Minibinder substitutions against a Methanobacterium subterraneum protein adenylyltransferase

The binder covered one face of a helix in this protein adenylyltransferase and reached onto the neighbouring strands and loops. The surface combined aromatic and aliphatic side chains with many acidic ones.

Target sequence: MKREIREQVEKFLEKQDAVVLSYLFGSVAQQRAGKLSDVDLAVYLDETLNSYEKFDLELGLLSDLGDIIGTDRVDLVVMNDAPISLNFEVINANHPLFIRDKDL

Starting binder, 89 residues: RRFRRRIRIAARTLRRHARRVRDDDDDDDRDLIEKVEQLFEIANRGGDSEDDRRALLAMIQELLADPRFNRYPRLRELAERFYVIVQRQ

Predicted complex (target, then binder):
Amino acid sequence: MKREIREQVEKFLEKQDAVVLSYLFGSVAQQRAGKLSDVDLAVYLDETLNSYEKFDLELGLLSDLGDIIGTDRVDLVVMNDAPISLNFEVINANHPLFIRDKDL
Amino acid sequence: RRFRRRIRIAARTLRRHARRVRDDDDDDDRDLIEKVEQLFEIANRGGDSEDDRRALLAMIQELLADPRFNRYPRLRELAERFYVIVQRQ
């Protein structure tokens, strides 16, 4: 992902109060070669959101991220509800995009 | 046009959630995931007509009526939300 686009994504996520953490992680799918790239992103959302609020936010994030990145081939993992193995893959890729600096 | 994009995004999101619950050795899960894949294909290829919207709503209702969804209450909730999104278009 280009540096300018990454910076726009990071700034966009910072404005989303409900986004606590965000990561970029790789897809192992090789179908990207010479064609549109899939972009794999992960977010950890505010724990007070219910299932409907999380889904609505997921869809809004996907729409806006698609506009910023310039492709509809964006996959977003909501870490709050993802299997442990998928979250482990996200963390081990270790490409943070945004981490909200909150007092604990 | 943005509404059609939102429908495609919602269908892709439902498909991703369904794929995460799939057990490759369970034929019932395979059939359920195939129904979600067909829903995604129709949502992705459909036009803006009222007939296209009615076809999507009918497929989502058929999916929600499938008793195998009772094992996946979160996936069922997402499908119900997708129905509302399509209905409002």
């Amino acid at each position: 992902m280009k540096r300018e686009i990454r910076e726009q994504v990071e700034k966009f996520l910072e404005k989303q109060d409900a986004v606590v953490l965000s990561y970029l992680f790789g897809s192992v799918a090789q179908q990207r070669a010479g064609k549109l790239s899939d972009v794999d992103l992960a977010v950890y959302l505010d724990e007070t959101l219910n299932s409907y609020e999380k889904f609505d936010l997921e869809l809004g994030l996907l729409s806006d991220l698609g506009d910023i990145i310039g492709t509809d081939r964006v996959d977003l993992v909501v870490m709050n509800d993802a299997p442990i193995s998928l979250n482990f893959e996200v963390i081990n890729a270790n490409h943070p995009l945004f981490i909200r600096d909150k007092d604990l | 046009r943005r509404f059609r994009r939102r429908i495609r995004i919602a269908a892709r999101t439902l498909r991703r959630h369904a794929r995460r619950v799939r057990d490759d050795d369970d034929d019932d899960d395979r059939d359920l995931i195939e129904k979600v894949e067909q829903l995604f294909e129709i949502a992705n290829r459909g036009g803006d007509s009222e007939d296209d919207r009615r076809a999507l709503l009918a497929m989502i209702q058929e999916l929600l009526a499938d008793p195998r969804f009772n094992r996946y209450p979160r996936l069922r909730e997402l499908a119900e939300r997708f129905y509302v999104i399509v209905q409002r278009q």

In the starting design, the binder's helix 1 lay across the target's F55, L59 and L62, with arginines reaching the target's E58, D67, D72 and D75. Its helix 5 met the target's S51, Y52, F55, D56 and D81. All structures and binding outcomes here came from computation, and none was measured. Each candidate was built from the incumbent, the best design up to that point, and compared with it. Substitutions always refer to the binder.

1. R12T with R74K was predicted to bind more weakly than the starting design. In helix 1, R12 had formed a salt bridge with the target's D75 and a hydrogen bond to the backbone of its D72; threonine is uncharged and much shorter. In helix 5, R74 had paired with the target's D81, and lysine kept the charge without the broad guanidinium group. The candidate could not be placed reliably, so its new contacts were unknown.

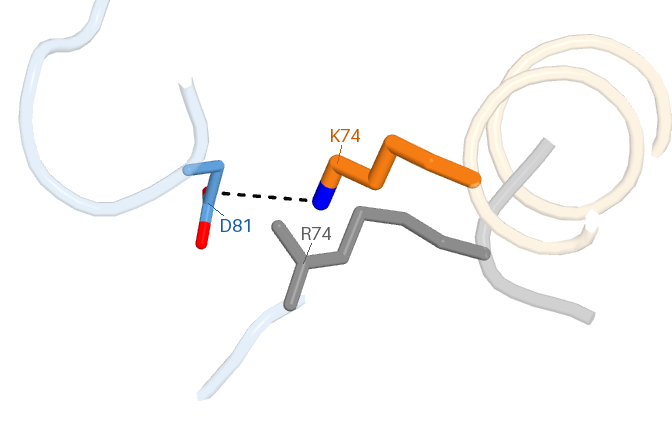
R74K near the target's D81, with the old side chain in gray, the new one in orange and target residues in blue. Here and below, any dashes link polar atoms that lie close in one sampled model; a bond that most other predictions lack is treated as absent in the text.

2. R22L with R81N gave a large predicted gain and became the incumbent. Binder position 22, in a loop, had no lasting target contact before or after. In helix 5, N81 gave up the arginine's salt bridge to the target's D56, stayed against Y52 and F55, and hydrogen-bonded to S51. The binder's R6 took over D56 and touched L59, and its A10 reached F55, while its R16 let go of E58 and L76. The shorter side chain may have let helix 1 settle differently, though neither substitution was tested alone.

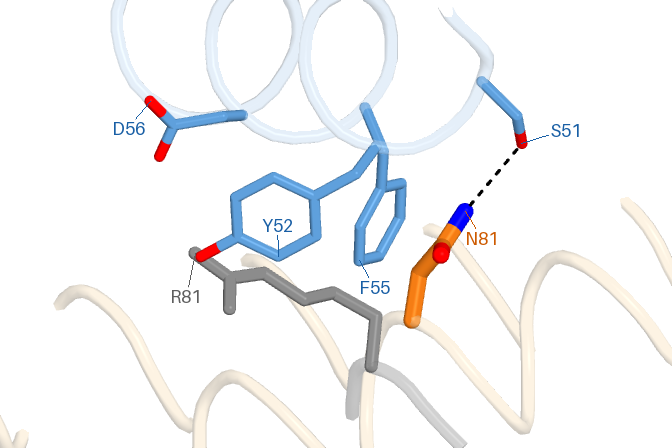
R81N with the target's S51, Y52, F55 and D56.

3. E77F with N81R was expected to hurt badly. Both helix 5 positions lost their hydrogen bonds to the target's S51. The phenylalanine lay against S51 and Y52, and the arginine recovered the D56 salt bridge, but the binder's R6, A10 and V84 lost touch with the target's L59, F55 and Y52, respectively. The added bulk may have disturbed the surrounding fit.

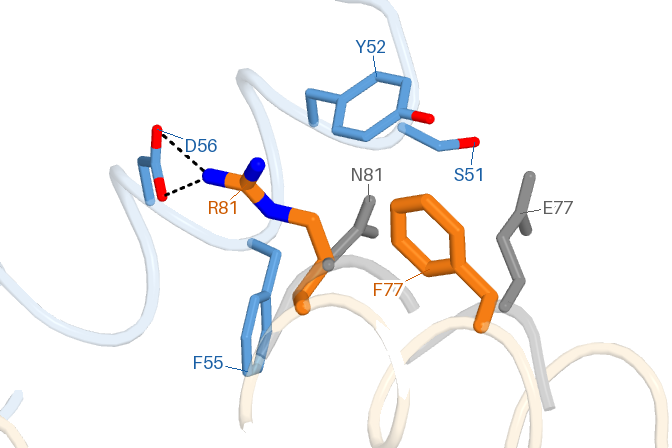
N81R and E77F with the target's S51, Y52, F55 and D56.

4. P73D with N81R brought a large predicted loss. The binder's P73, in helix 5, had no persistent target contact, whereas N81 had bonded to the target's S51 beside Y52 and F55. No dependable binding arrangement emerged. The returning arginine was a plausible cause, but so was removing a proline or adding negative charge near an acidic target.

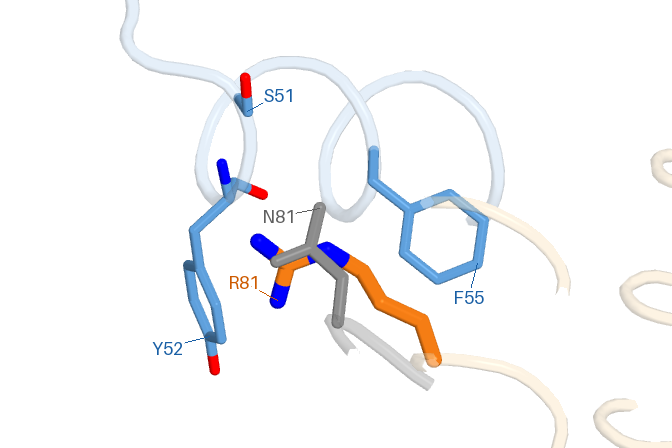
N81R with the target's S51, Y52 and F55.

5. T13A with E77F was predicted to bind far more weakly. In helix 1, T13 had rested on the target's F55, E58 and L59, and in helix 5, E77 had hydrogen-bonded to S51. Alanine offered less surface, and phenylalanine could not make that bond. With the binder's position uncertain, the two effects could not be separated.

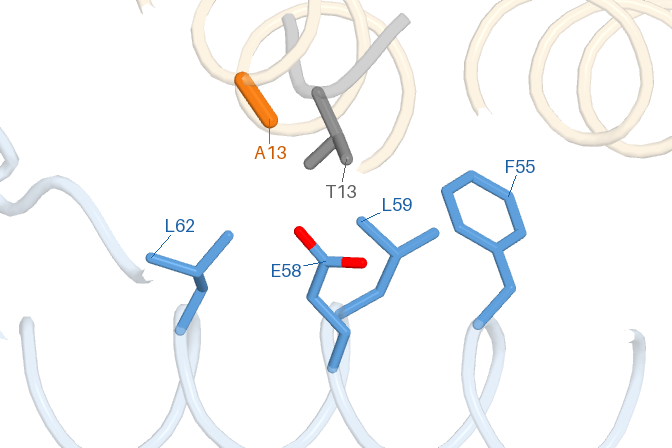
T13A with the target's F55, E58, L59 and L62.

6. For I9S with R74K, the predicted loss was large. I9, in helix 1, had covered the target's L59, L62 and S63, but serine only grazed L59. The binder's K74 kept the salt bridge to the target's D81, and its R16 regained E58 and the L76 backbone. Those polar contacts apparently could not make up for uncovering the leucines.

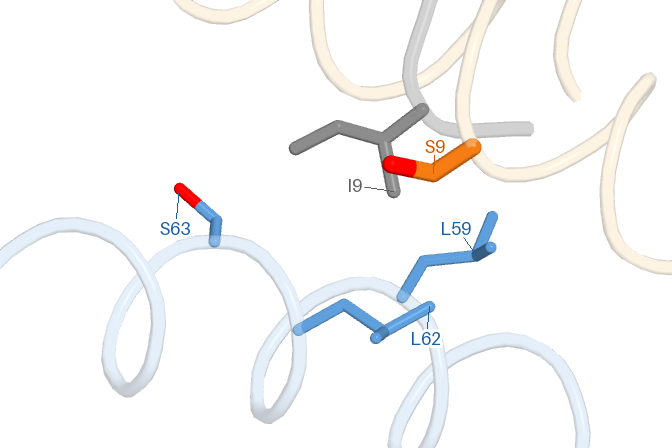
I9S with the target's L59, L62 and S63.

7. R16H with N81F was expected to hurt. In helix 1, histidine still touched the target's D75 but lost the arginine's salt bridge. In helix 5, phenylalanine lay against the target's S51, Y52 and F55 without the hydrogen bond. The binder's A10 and V84 also lost their aromatic partners, and its R74 no longer rested against the target's D81. An aromatic ring among aromatics was evidently not enough to offset these changes.

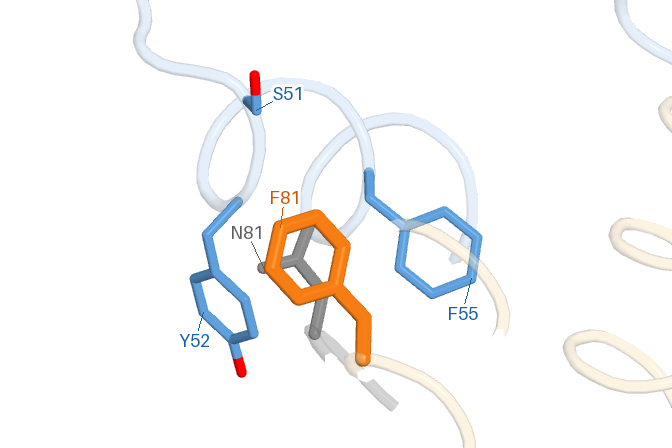
N81F with the target's S51, Y52 and F55.

8. I9V with A10R was predicted to weaken binding greatly. These neighbours in helix 1 had shared the target's L59, with I9 extending to L62 and S63 and A10 to F55. The candidate had no reliable placement. Valine would have shortened a hydrophobic contact, while arginine probably crowded a spot that had held only a methyl group.

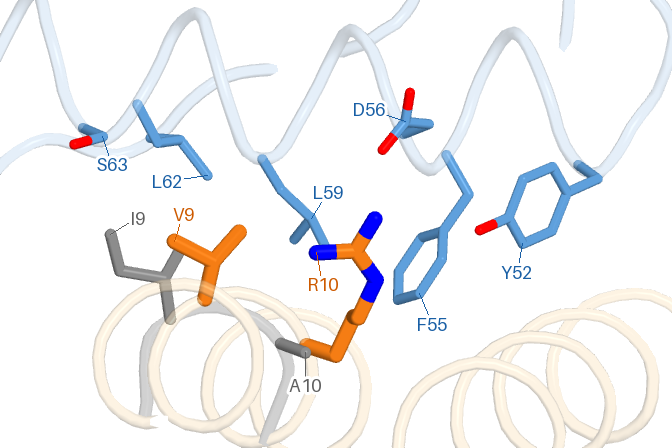
I9V and A10R, laid onto the earlier design's pose, with the target's Y52, F55, D56, L59, L62 and S63.

9. A10V with N81R produced a large predicted loss. Both substitutions enlarged side chains that had touched the target's F55, one from each helix, and removed the asparagine that had bonded to S51. Crowding was a reasonable inference, and branched valine also suits a helix less well than alanine, but no trustworthy complex was available to confirm either idea.

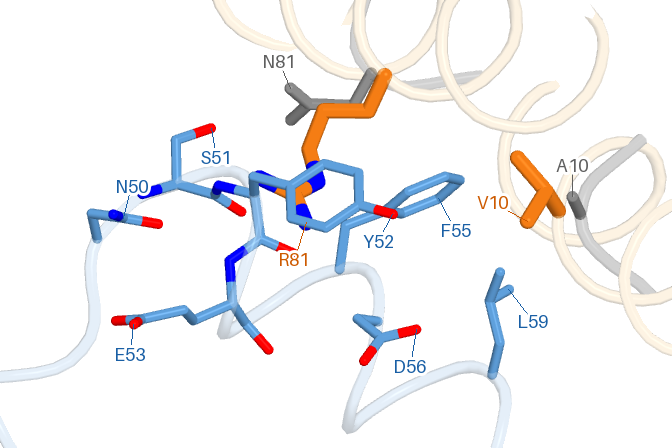
N81R and A10V, laid onto the earlier design's pose, with the target's N50, S51, Y52, E53, F55, D56 and L59.

10. R6M with F82L was expected to hurt severely. In helix 1, R6 had paired with the target's D56 and leaned on L59; methionine could supply the nonpolar reach but not the charge. In helix 5, leucine replaced a ring that had met the target's F55. How this candidate would sit on the target remained unresolved.

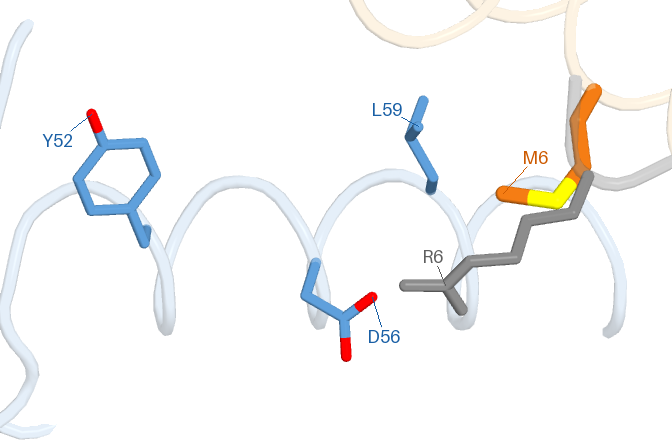
R6M with the target's Y52, D56 and L59.

11. A10G with R12N left predicted binding about the same, and the incumbent stayed. Glycine only brushed the target's F55 and L59, where alanine had sat firmly. The binder's R12 had merely grazed the target's D72 in this incumbent, so asparagine, with no lasting contact, gave up little. The binder's R6 traded its L59 contact for a hydrogen bond to the D56 backbone. Position 10 seemed to tolerate shrinking better than growing.

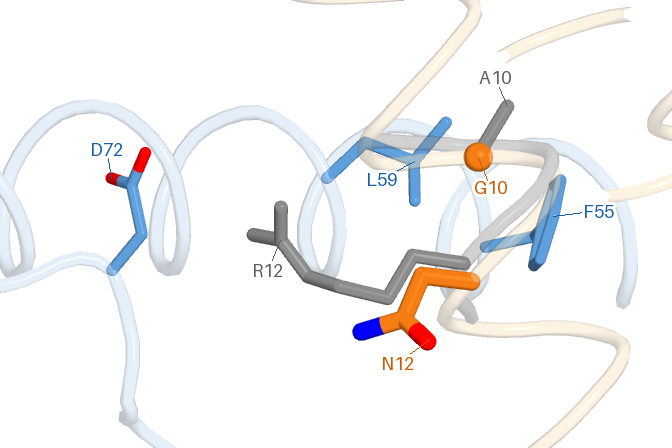
A10G and R12N with the target's F55, L59 and D72.

12. R6L with F82K was predicted to bind much more weakly, and its placement was unreliable. Leucine could not preserve the salt bridge to the target's D56, and lysine put a charge where a ring had met F55. As in candidate 10, both binder positions changed together, so either could have been responsible.

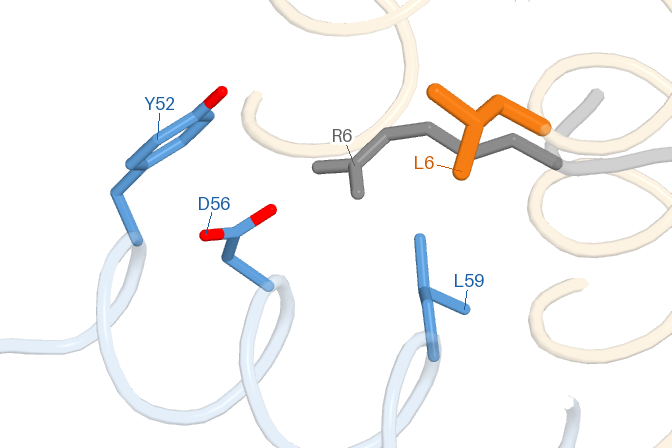
R6L, laid onto the earlier design's pose, with the target's Y52, D56 and L59.

13. T13A with R74N was predicted to bind more tightly and became the incumbent. Alanine only skimmed the target's F55, E58, L59 and L62, and asparagine left the target's D81. The binder's H17 gained contact with E58, while its E77 lost the hydrogen bond to S51. These mostly lighter contacts did not explain the gain, though alanine may have stabilized helix 1 or let it sit closer. Since candidate 5 also carried T13A, its loss now pointed toward E77F or that particular pairing.

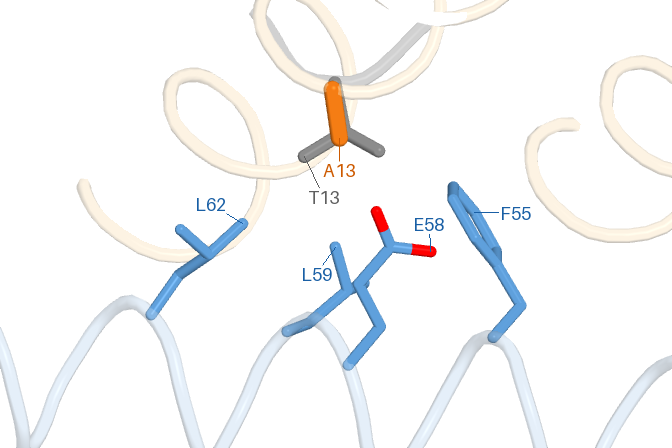
T13A with the target's F55, E58, L59 and L62.

14. R20N with L78A was expected to help, and both were carried forward. In helix 1, R20 had paired with the target's D75, bonded to the L76 backbone and touched V77 and L86; asparagine kept only L86. In helix 5, alanine made slighter contact with F55 than leucine had. The binder's R12 now bridged to D75, bonded to the target's V74 backbone and lay against its R73, while the binder's R16 lost a salt bridge to D38 and its E77 left S51. Trimming may have made room for this rearrangement, but neither substitution could be credited alone.

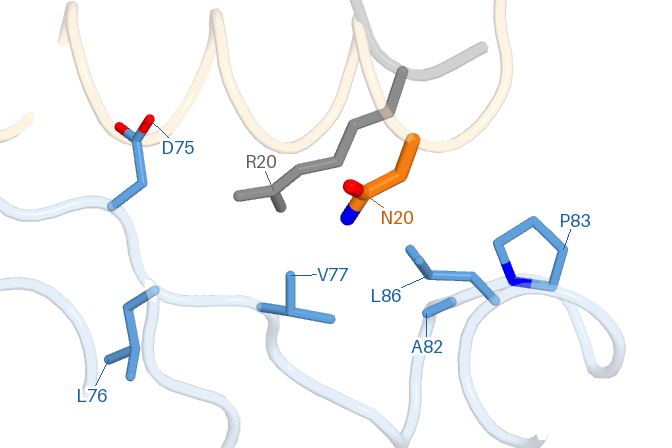
R20N with the target's D75, L76, V77, A82, P83 and L86.

15. H17K with N81M led to a large predicted loss. In helix 1, histidine had hydrogen-bonded to the target's E58 and touched its V78; lysine formed a salt bridge with E58 and touched F55 instead. Methionine stayed against Y52 and F55 but lost asparagine's bonds to the S51 side chain and backbone. The binder's A78 moved against F55, while its A10 and F82 lost that contact and its R6 left L59. Longer side chains again appeared to unsettle the fit around F55.

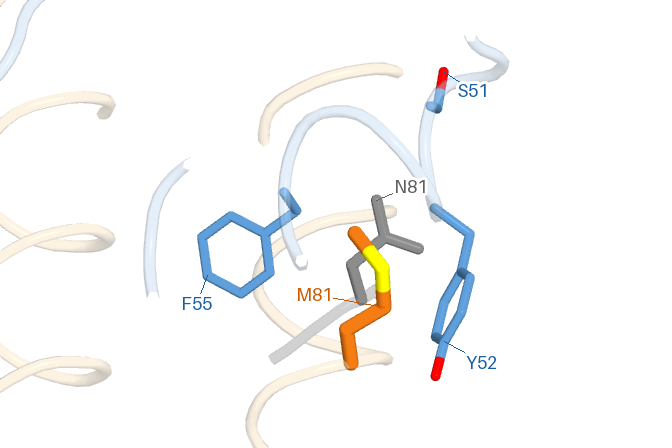
N81M with the target's S51, Y52 and F55.

16. A10Q with R88G was expected to hurt greatly. Glutamine put a longer, polar side chain where alanine had fitted against the target's F55 and L59. Glycine removed the hydrogen bond from the binder's R88 to the target's Y52 and may have loosened the end of helix 5. No credible complex emerged to distinguish these effects.

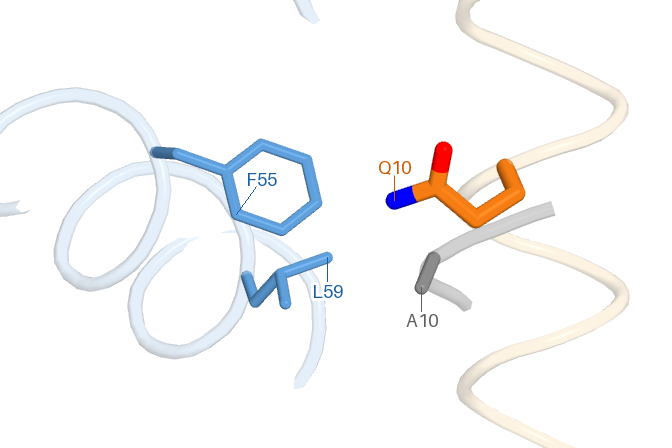
A10Q with the target's F55 and L59.

The best design overall was candidate 14, carrying T13A, R20N, R22L, R74N, L78A and R81N. It had a confidently modelled interface and was predicted to bind far more tightly than the starting design.

Final binder: RRFRRRIRIAARALRRHARNVLDDDDDDDRDLIEKVEQLFEIANRGGDSEDDRRALLAMIQELLADPRFNRYPNLREAAENFYVIVQRQ

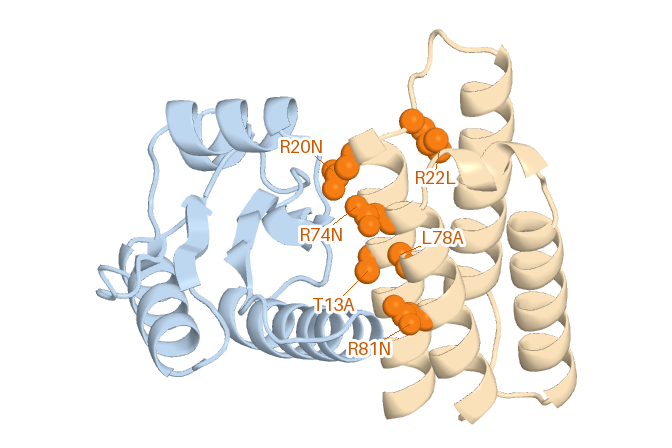
The whole final complex, with the target in pale blue, the binder in pale orange and side chains that differ from the start as orange spheres.

The predictions favored a close fit over the target's Y52, F55, L59 and L62. On the binder, that meant isoleucine at 9, a very small residue at 10 and asparagine at 81 to hydrogen-bond with the target's S51. Alanine at 13 and 78 and asparagine at 20 and 74 belonged to the pairs with predicted gains. The binder's F82, V84 and I85 completed the hydrophobic cover, and its R88 bonded to the target's Y52.

Around that patch, the favored design met the target's acids with binder arginines: R5 with D67 and D72, R6 with D56, R12 with D38 and D75, and R16 with D40 and D75. The binder's H17 bonded to the target's E58. R5 was never varied, and all substitutions came in pairs, so individual preferences remained inferences.

The predictions disfavored candidates that enlarged binder position 10, shortened I9, replaced R6 and F82 together, put phenylalanine at 77, or exchanged N81 for arginine, phenylalanine or methionine. They favored compact side chains around the target's F55 over extra bulk or an added salt bridge there.